# Fitting a helical minibinder to an HsdR N-terminal domain

The target was a Bacteroidota protein annotated as containing a type I restriction enzyme HsdR N-terminal domain. Its binding site combined a helical side, including K99, F102, E103, A106, R107 and Q110, with strands carrying V117, Y126, C128, M130, R135, W137 and F139. R124 and L140 lay in nearby loops.

Target sequence: MDMKSFSDYQFRFRQKDGKRWIFDRFRKKYVILTPEEWVRQNFLTWLTVEKGYPVSLLRVESNLMLGKSMWRFDAVFFRKDGSPAVIIECKAPDVPIGKESFEQIARYNQMLKADYVIATNGERHYCCKMDYRSRSWVFLQDIPDWKAISESVSD

Starting binder: MSSEEWKEKTKELIRILAESGDPDAIIQAFILQFLLYEYEGEEITEEEFQEKLRELLEDLRRR

A model of the two together, with the target as the first chain:
């Protein structure tokens, strides 16, 4: 898997209130540009442009009631039936992806039960396929295309 | 203990934790699976893996 330079995706920027802002094409508004936000914007754009992930099924930095608690997620792609398919955690580039990242995403996913979890800091990307029936986790070498995620198709 | 023996013991521990029914133990199983993936991909050494495993086991005992 080879991720192109993030600068290839002609983002829109604005200066306001002494801070730099980036236009979020998913939430359709300007948000403060942090290193983590830069990773999120580039990674989500790459997924939707290069891997076929549908923008219409994406929720970014959204709240969800899971059980009795309100949970906030970096990004989730849903299936058309409303079930969560992919949960994504984005970190700033200088933050190593390690066990703390996976502790956070695993806690969310015990309630959400997404089929795939992705953690990225823009330099390293990890994707894990979850099998809740066998309670096994398989780390993949590449992030799958949406076609592979949206439907299991044999022959 | 040989490299293959401790890998097999790690996989057994993952299975035990994953099947425990305890949410914290299940998270630890997932973290162990990640660490094993890192080791097999040569992102961490055997020494680093065993240190992280020891830390995980110590945390489990404190619960």
């Amino acid at each position: 898997m080879d991720m192109k330079s993030f600068s290839d995706y002609q983002f829109r920027f604005r200066q306001k209130d002494g801070k730099r802002w980036i236009f979020d094409r998913f939430r359709k508004k300007y948000v403060i540009l942090t290193p983590e936000e830069w990773v999120r914007q580039n990674f989500l754009t790459w997924l939707t442009v290069e891997k076929g992930y549908p923008v219409s099924l994406l929720r970014v930095e959204s709240n969800l009631m899971l059980g009795k608690s309100m949970w906030r997620f970096d990004a989730v792609f849903f299936r058309k039936d409303g079930s969560p398919a992919v949960i994504i955690e984005c970190k700033a580039p200088d933050v190593p992806i390690g066990k703390e990242s996976f502790e956070q995403i695993a806690r969310y996913n015990q309630m959400l039960k997404a089929d795939y979890v992705i953690a990225t800091n823009g330099e390293r990307h990890y994707c894990c396929k979850m099998d809740y029936r066998s309670r096994s986790w398989v780390f993949l070498q590449d992030i799958p295309d949406w076609k592979a995620i949206s439907e299991s198709v044999s022959d | 203990m040989s490299s293959e023996e401790w890998k097999e013991k790690t996989k057994e521990l993952i299975r035990i934790l994953a099947e425990s029914g305890d949410p914290d133990a299940i998270i630890q199983a997932f973290i162990l699976q990640f660490l094993l993936y890192e080791y097999e991909g040569e992102e961490i050494t055997e020494e680093e893996f065993q240190e992280k495993l020891r830390e995980l086991l110590e945390d489990l005992r404190r619960r």

The 63-residue binder met this site mainly through its second helix, with help from the first helix and a loop. Every structure and outcome here was computed, and none was tested by experiment. Each trial changed the best design so far and was compared with it. All changes are in the binder.

## The face of the second helix

The first trial, I31V/Y37H, left predicted binding about the same. Binder I31 had rested against target K99 and E103, while binder Y37 touched target Y126 and F139 and hydrogen-bonded to the L140 backbone. The variant could not be placed reliably, so its contacts were unknown.

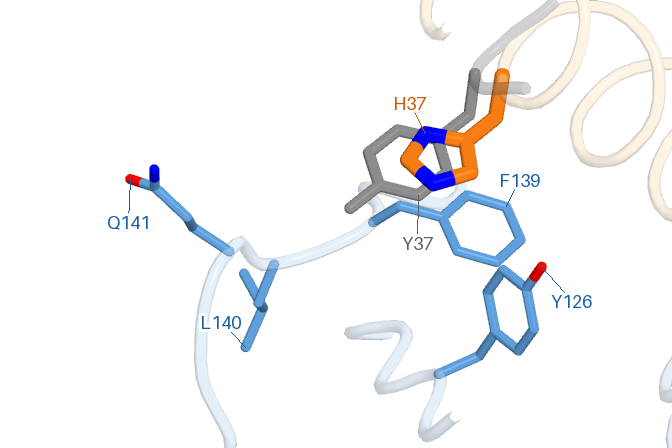
Y37H near target Y126, F139 and L140, with the old side chain gray, the new one orange and target residues blue. Dashes in these pictures mark polar contacts in a single prediction; the description keeps to bonds found in a majority of the models.

With S20K/A29G/I31L/F34Q, predicted binding was weaker. Binder A29 had touched target W137, and F34 had sat among target G98, F102, Y126 and F139. Glutamine may suit those aromatic neighbours poorly, and glycine can loosen a helix, but no dependable model showed either effect.

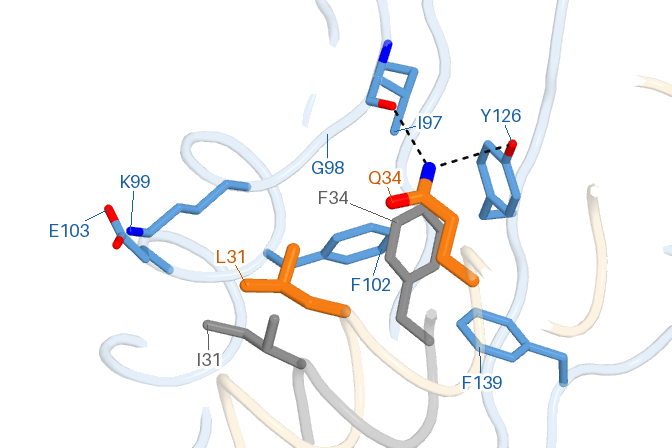
F34Q and I31L near target K99, F102, E103, Y126 and F139.

I31W/Q33G made no real difference to the modelled interaction. The tryptophan traded target E103 for G98 and F102, while the glycine largely gave up the glutamine's contact with target W137 and F139. Binder D59 gained a salt bridge to target K99, and binder D24 lost one to R107. Gains and losses may have cancelled.

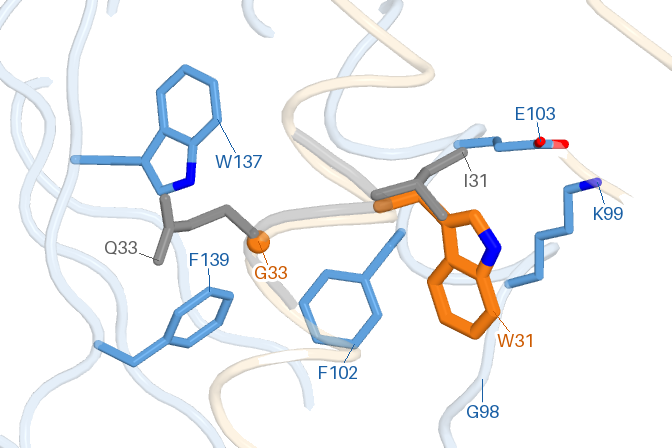
I31W and Q33G with target G98, K99, F102, E103, W137 and F139.

A18V/I27V/Y39F/E43F was predicted to bind about as tightly as the starting design. Binder A18 had contacted target R135 and W137, I27 had lain against target A106, R107 and Q110, and E43 had formed a salt bridge with target R124. Phenylalanine cannot make that bridge, though the variant's position was too uncertain to interpret.

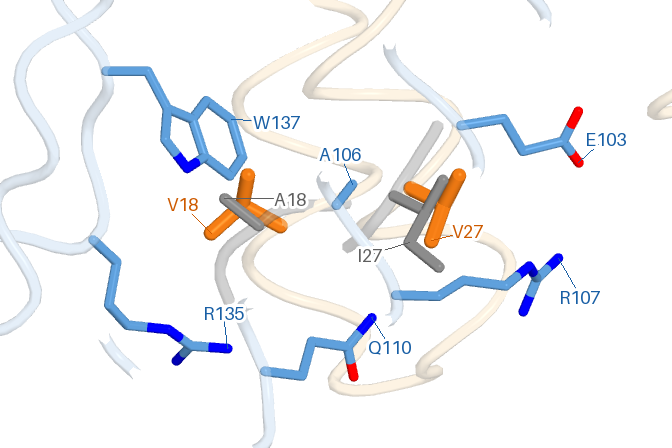
I27V and A18V near target A106, R107, Q110, R135 and W137.

The modelled interaction got weaker with Q33A/Y37H. Both original side chains had touched target F139, and shortening them together might have left its ring less covered. With no trustworthy placement, that remained a guess.

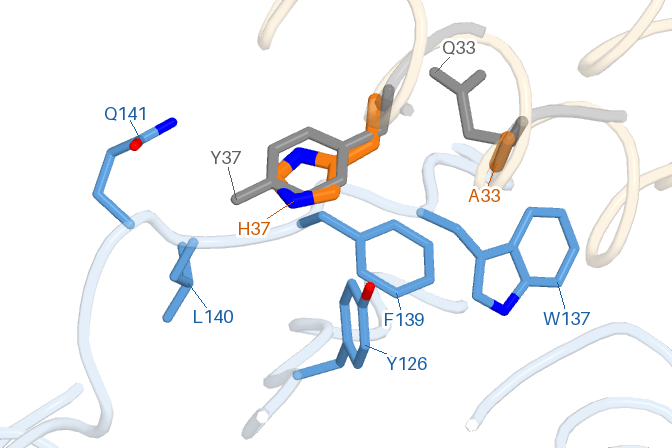
Y37H and Q33A beside target Y126, W137, F139 and L140.

After I27R/I31V, predicted binding was essentially unchanged. The arginine kept the isoleucine's contacts, presumably through its long carbon stem, and added a hydrogen bond to target Q110. The valine still reached target K99 and E103, but binder D24 lost its salt bridge to R107.

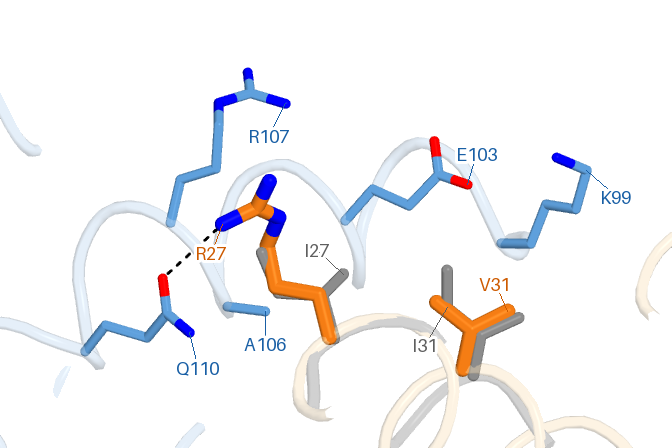
I27R and I31V with target K99, E103, A106, R107 and Q110.

## Around the target's aromatic residues

D24Q/I26T/F30Y/F34V was expected to be a weaker binder. Binder F30 had nestled among target F102, A106, C128, M130, W137 and F139, a nonpolar setting where a tyrosine hydroxyl might lack a partner. The trial also removed the charge at 24 and the ring at 34, and the modelling was too unsure to separate these effects.

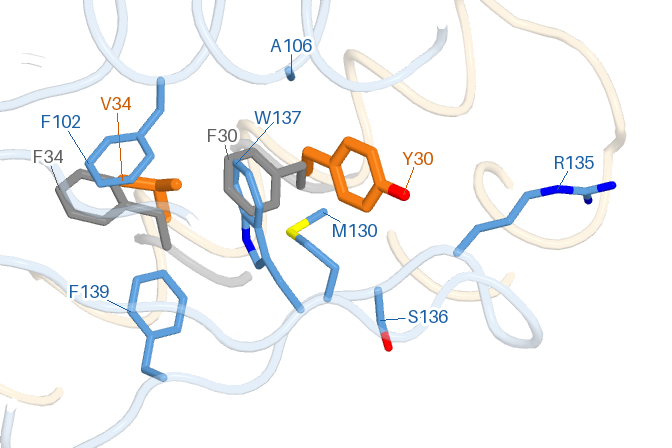
F30Y and F34V near target F102, A106, M130, W137 and F139.

I26F/I27L/F34W/Y37I was predicted to bind more weakly. It enlarged the binder side chains facing target W137 and F102, and removed the tyrosine that had hydrogen-bonded to target L140. No clear binding arrangement emerged to identify the cause.

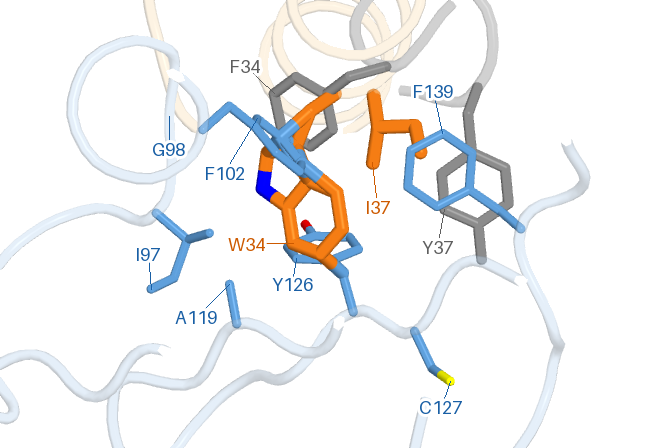
F34W and Y37I near target G98, F102, Y126 and F139.

For E19D/I27A/F34I/Y37T, predicted binding was weaker. Binder positions 27, 34 and 37 all became smaller, plausibly giving up contact from target A106 across to Y126 and F139. The new contacts could not be established.

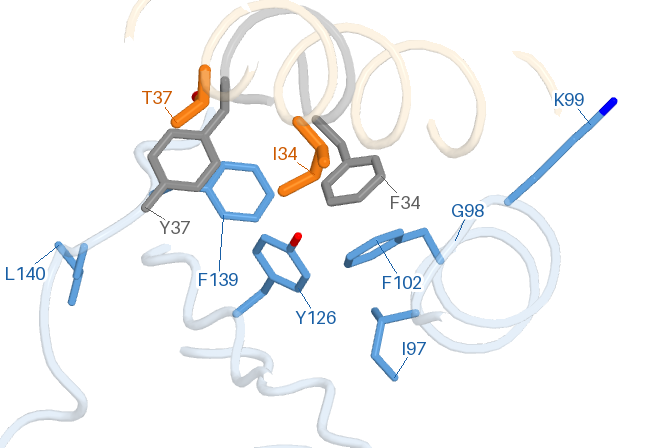
F34I and Y37T beside target F102, Y126, F139 and L140.

I14Y/A18G/P23A/A29V weakened the modelled interaction. Binder A18 and A29 had both touched target W137, which I14 only grazed, and the P23 backbone had hydrogen-bonded to target Q110. Reshaping the surface around W137 may have spoiled the fit, although the model was inconclusive.

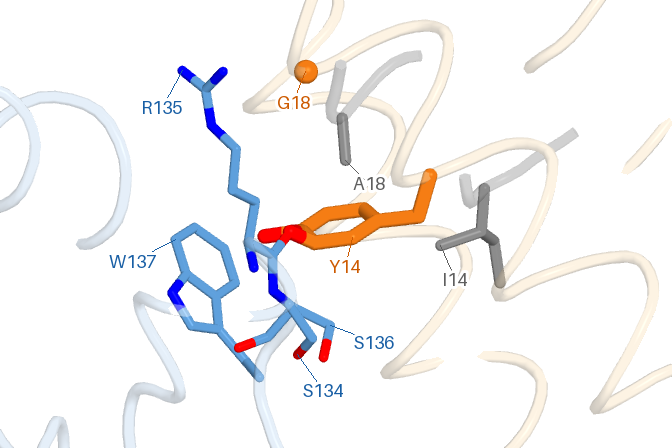
I14Y and A18G near target R135 and W137.

With I26Q/F34W, predicted binding was much stronger, and this became the best design so far. The tryptophan kept the phenylalanine's contacts with target G98, F102, Y126 and F139 and also reached K99. The glutamine only brushed target Q110, R135 and W137, whereas the isoleucine had leaned on W137. A broader ring may have filled the site better, but F34W had also appeared in a weaker combination, and neither change was tested alone.

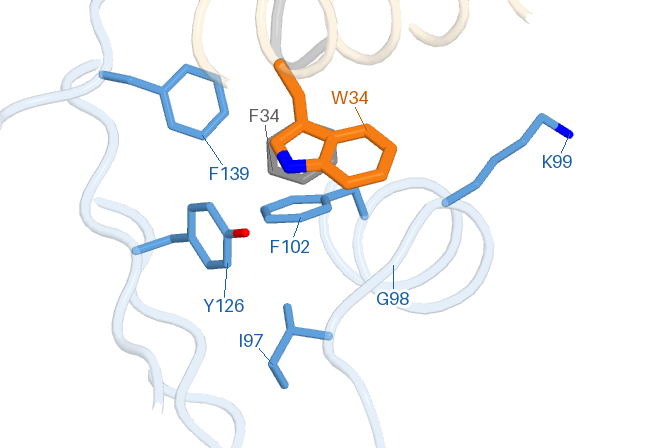
F34W among target G98, K99, F102, Y126 and F139.

A18I/Q33A/W34F/Y37H was predicted to bind more weakly than that design. The isoleucine added contact with target R135, but the alanine lost W137, the phenylalanine lost K99, and the histidine lacked the hydrogen bond to L140. Those losses may have outweighed the gains.

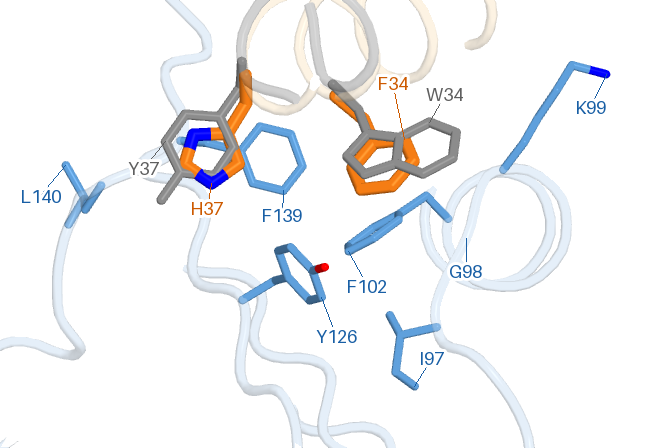
W34F and Y37H with target K99, F102, Y126, F139 and L140.

## The rim and the core

S2T/E43R left predicted binding much as it was. Binder position 2 had no lasting contact with the target either way. At 43, a salt bridge to target R124 gave way to neighbouring positive charges, suggesting that this bridge contributed little.

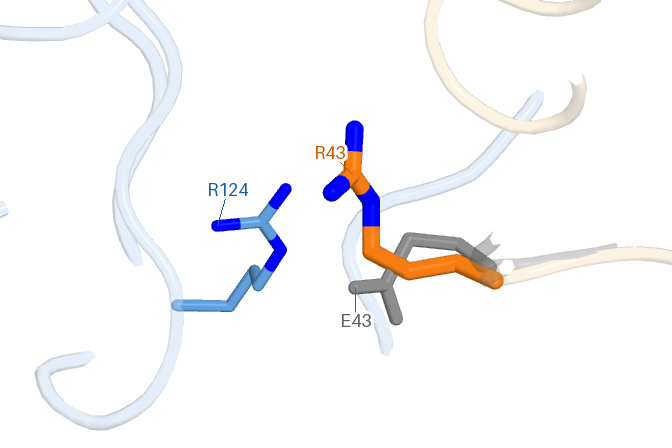
E43R next to target R124.

The modelled interaction got far weaker with Q26I/I27V/I31V/W34F. Binder I26 regained target W137, V27 lost Q110, and V31 lost F102, while Q28 gained a hydrogen bond to target E103. F34 touched the same residues as the tryptophan had, so the contacts only partly explained the drop. Undoing I26Q/F34W while trimming both isoleucines may have loosened the fit.

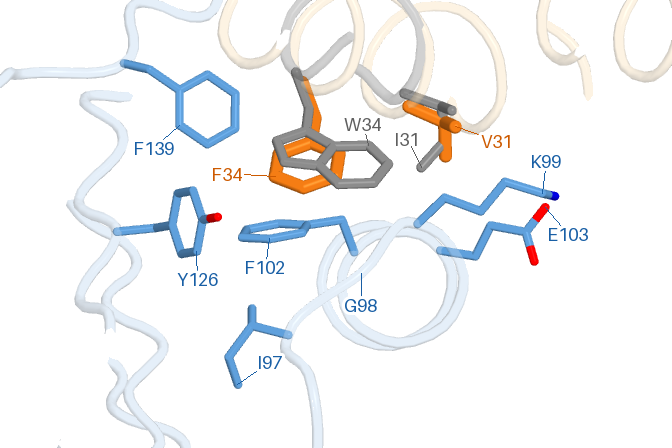
W34F and I31V with target G98, K99, F102, E103, Y126 and F139.

E19Y/Q33M was expected to be a weaker binder. The tyrosine lay against target R135 and hydrogen-bonded to the S134 backbone, while the methionine kept W137 but lost F139. That lost contact, or the missing negative charge near R135, may have mattered.

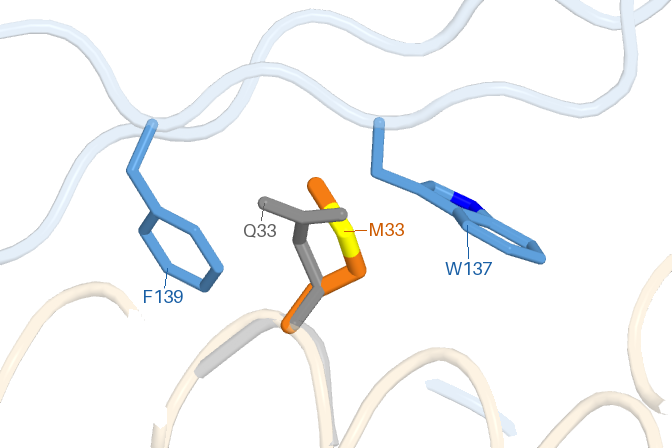
Q33M beside target W137 and F139.

E19D/I31V was predicted to bind more tightly and became the best design so far. Binder E19 had scarcely reached target R135, but the shorter aspartate formed a salt bridge with it. The valine kept target K99, F102 and E103, and binder Q28 gained a hydrogen bond to E103. These polar links plausibly helped, although each change had also appeared in a weaker combination.

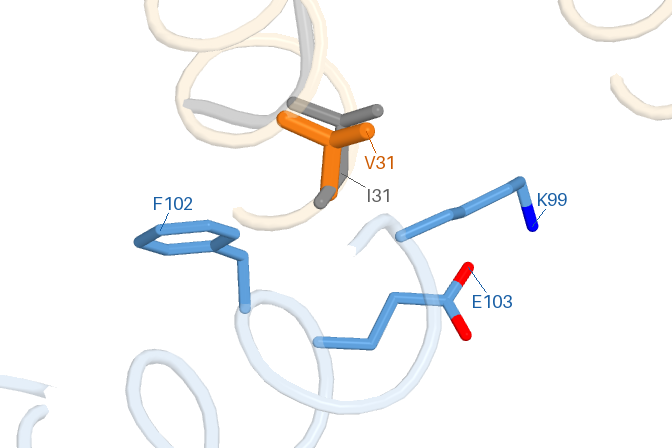
I31V against target K99, F102 and E103.

After Q26R/Q28H, predicted binding was much weaker. The arginine brought a positive charge close to target R135, and the histidine lost the hydrogen bond to target E103. Repulsion near the D19 salt bridge, the missing bond, or both could have been responsible.

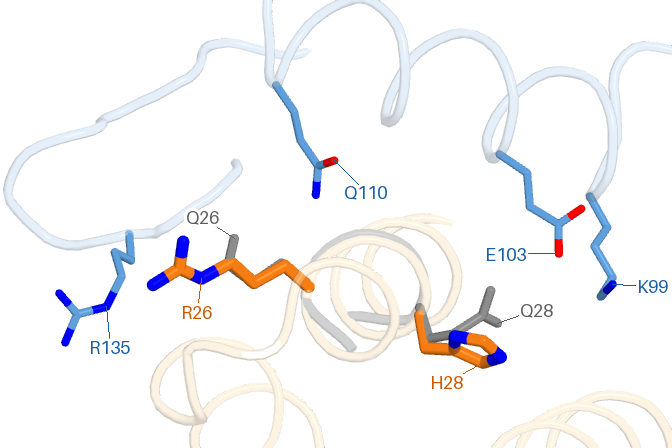
Q26R and Q28H near target E103, Q110 and R135.

The modelled interaction got stronger with A18I/F30L/Q33A/R63N, which became the best design so far. The leucine kept all the phenylalanine's neighbours and added target V117. The isoleucine touched target R135 as well as W137, the alanine retained only F139, and position 63 stayed clear of the target. Binder Y37 also settled against target L140. A18I and Q33A had earlier appeared in a weaker design, so their value may have depended on having L30, W34 and Y37 alongside them.

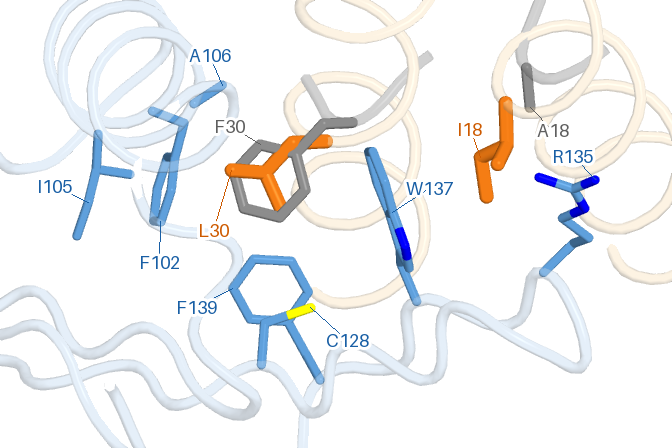
F30L and A18I with target F102, A106, C128, R135, W137 and F139.

D19W/Q28K/L30W/A33T was expected to be a far weaker binder. W19 touched target S134 and R135 but gave up the salt bridge, and K28 lost the hydrogen bond to target E103. W30 additionally reached target I105, and T33 kept F139. The extra contact apparently could not offset the lost polar links, and the large ring may have crowded the pocket.

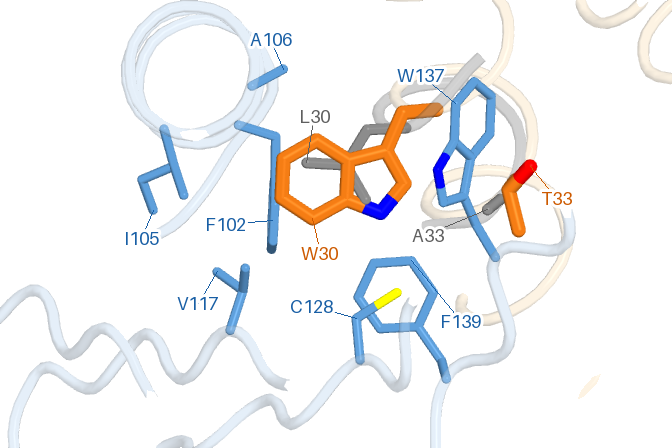
L30W and A33T among target F102, I105, V117, W137 and F139.

## What this target wants

The best design overall carried I26Q/F34W, E19D/I31V and A18I/F30L/Q33A/R63N. Its predicted binding was much stronger than the starting design's, and its interface was modelled with confidence.

Final binder: MSSEEWKEKTKELIRILIDSGDPDAQIQALVLAWLLYEYEGEEITEEEFQEKLRELLEDLRRN

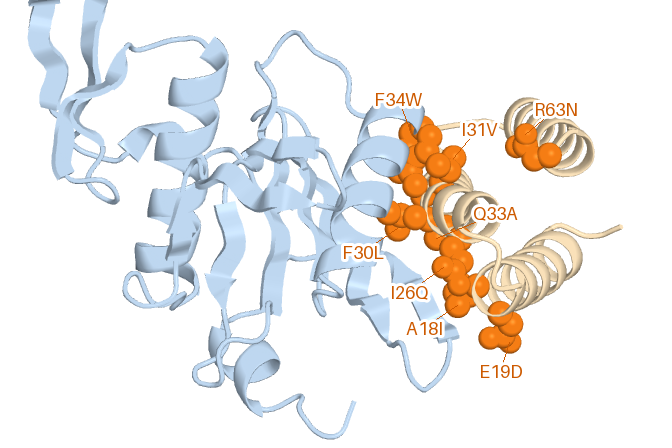
The final complex, with the target pale blue, the binder pale orange and the side chains that differ from the start as orange spheres.

The predictions favored a nonpolar face on the binder's second helix. Leucine at 30 occupied the pocket lined by target F102, V117, M130 and W137. Tryptophan at 34 spanned target K99, F102, Y126 and F139, and tyrosine at 37 combined ring contacts with a hydrogen bond to target L140. Binder I18, I27, A29, V31 and A33 completed this surface, though 27, 31 and 33 tolerated quite different side chains in some combinations.

At the rim, the predictions favored aspartate at 19 for target R135, glutamine at 28 for target E103, and neutral glutamine at 26. Binder E38 and E43 paired with target R124 in the final model, although the charge at 43 appeared dispensable.

They argued against a positive charge at 26, bulky aromatics at 19, tyrosine or tryptophan at 30, and smaller side chains at 34. Replacing Y37 never helped. Because every trial combined changes, these preferences are inferences about residues working together.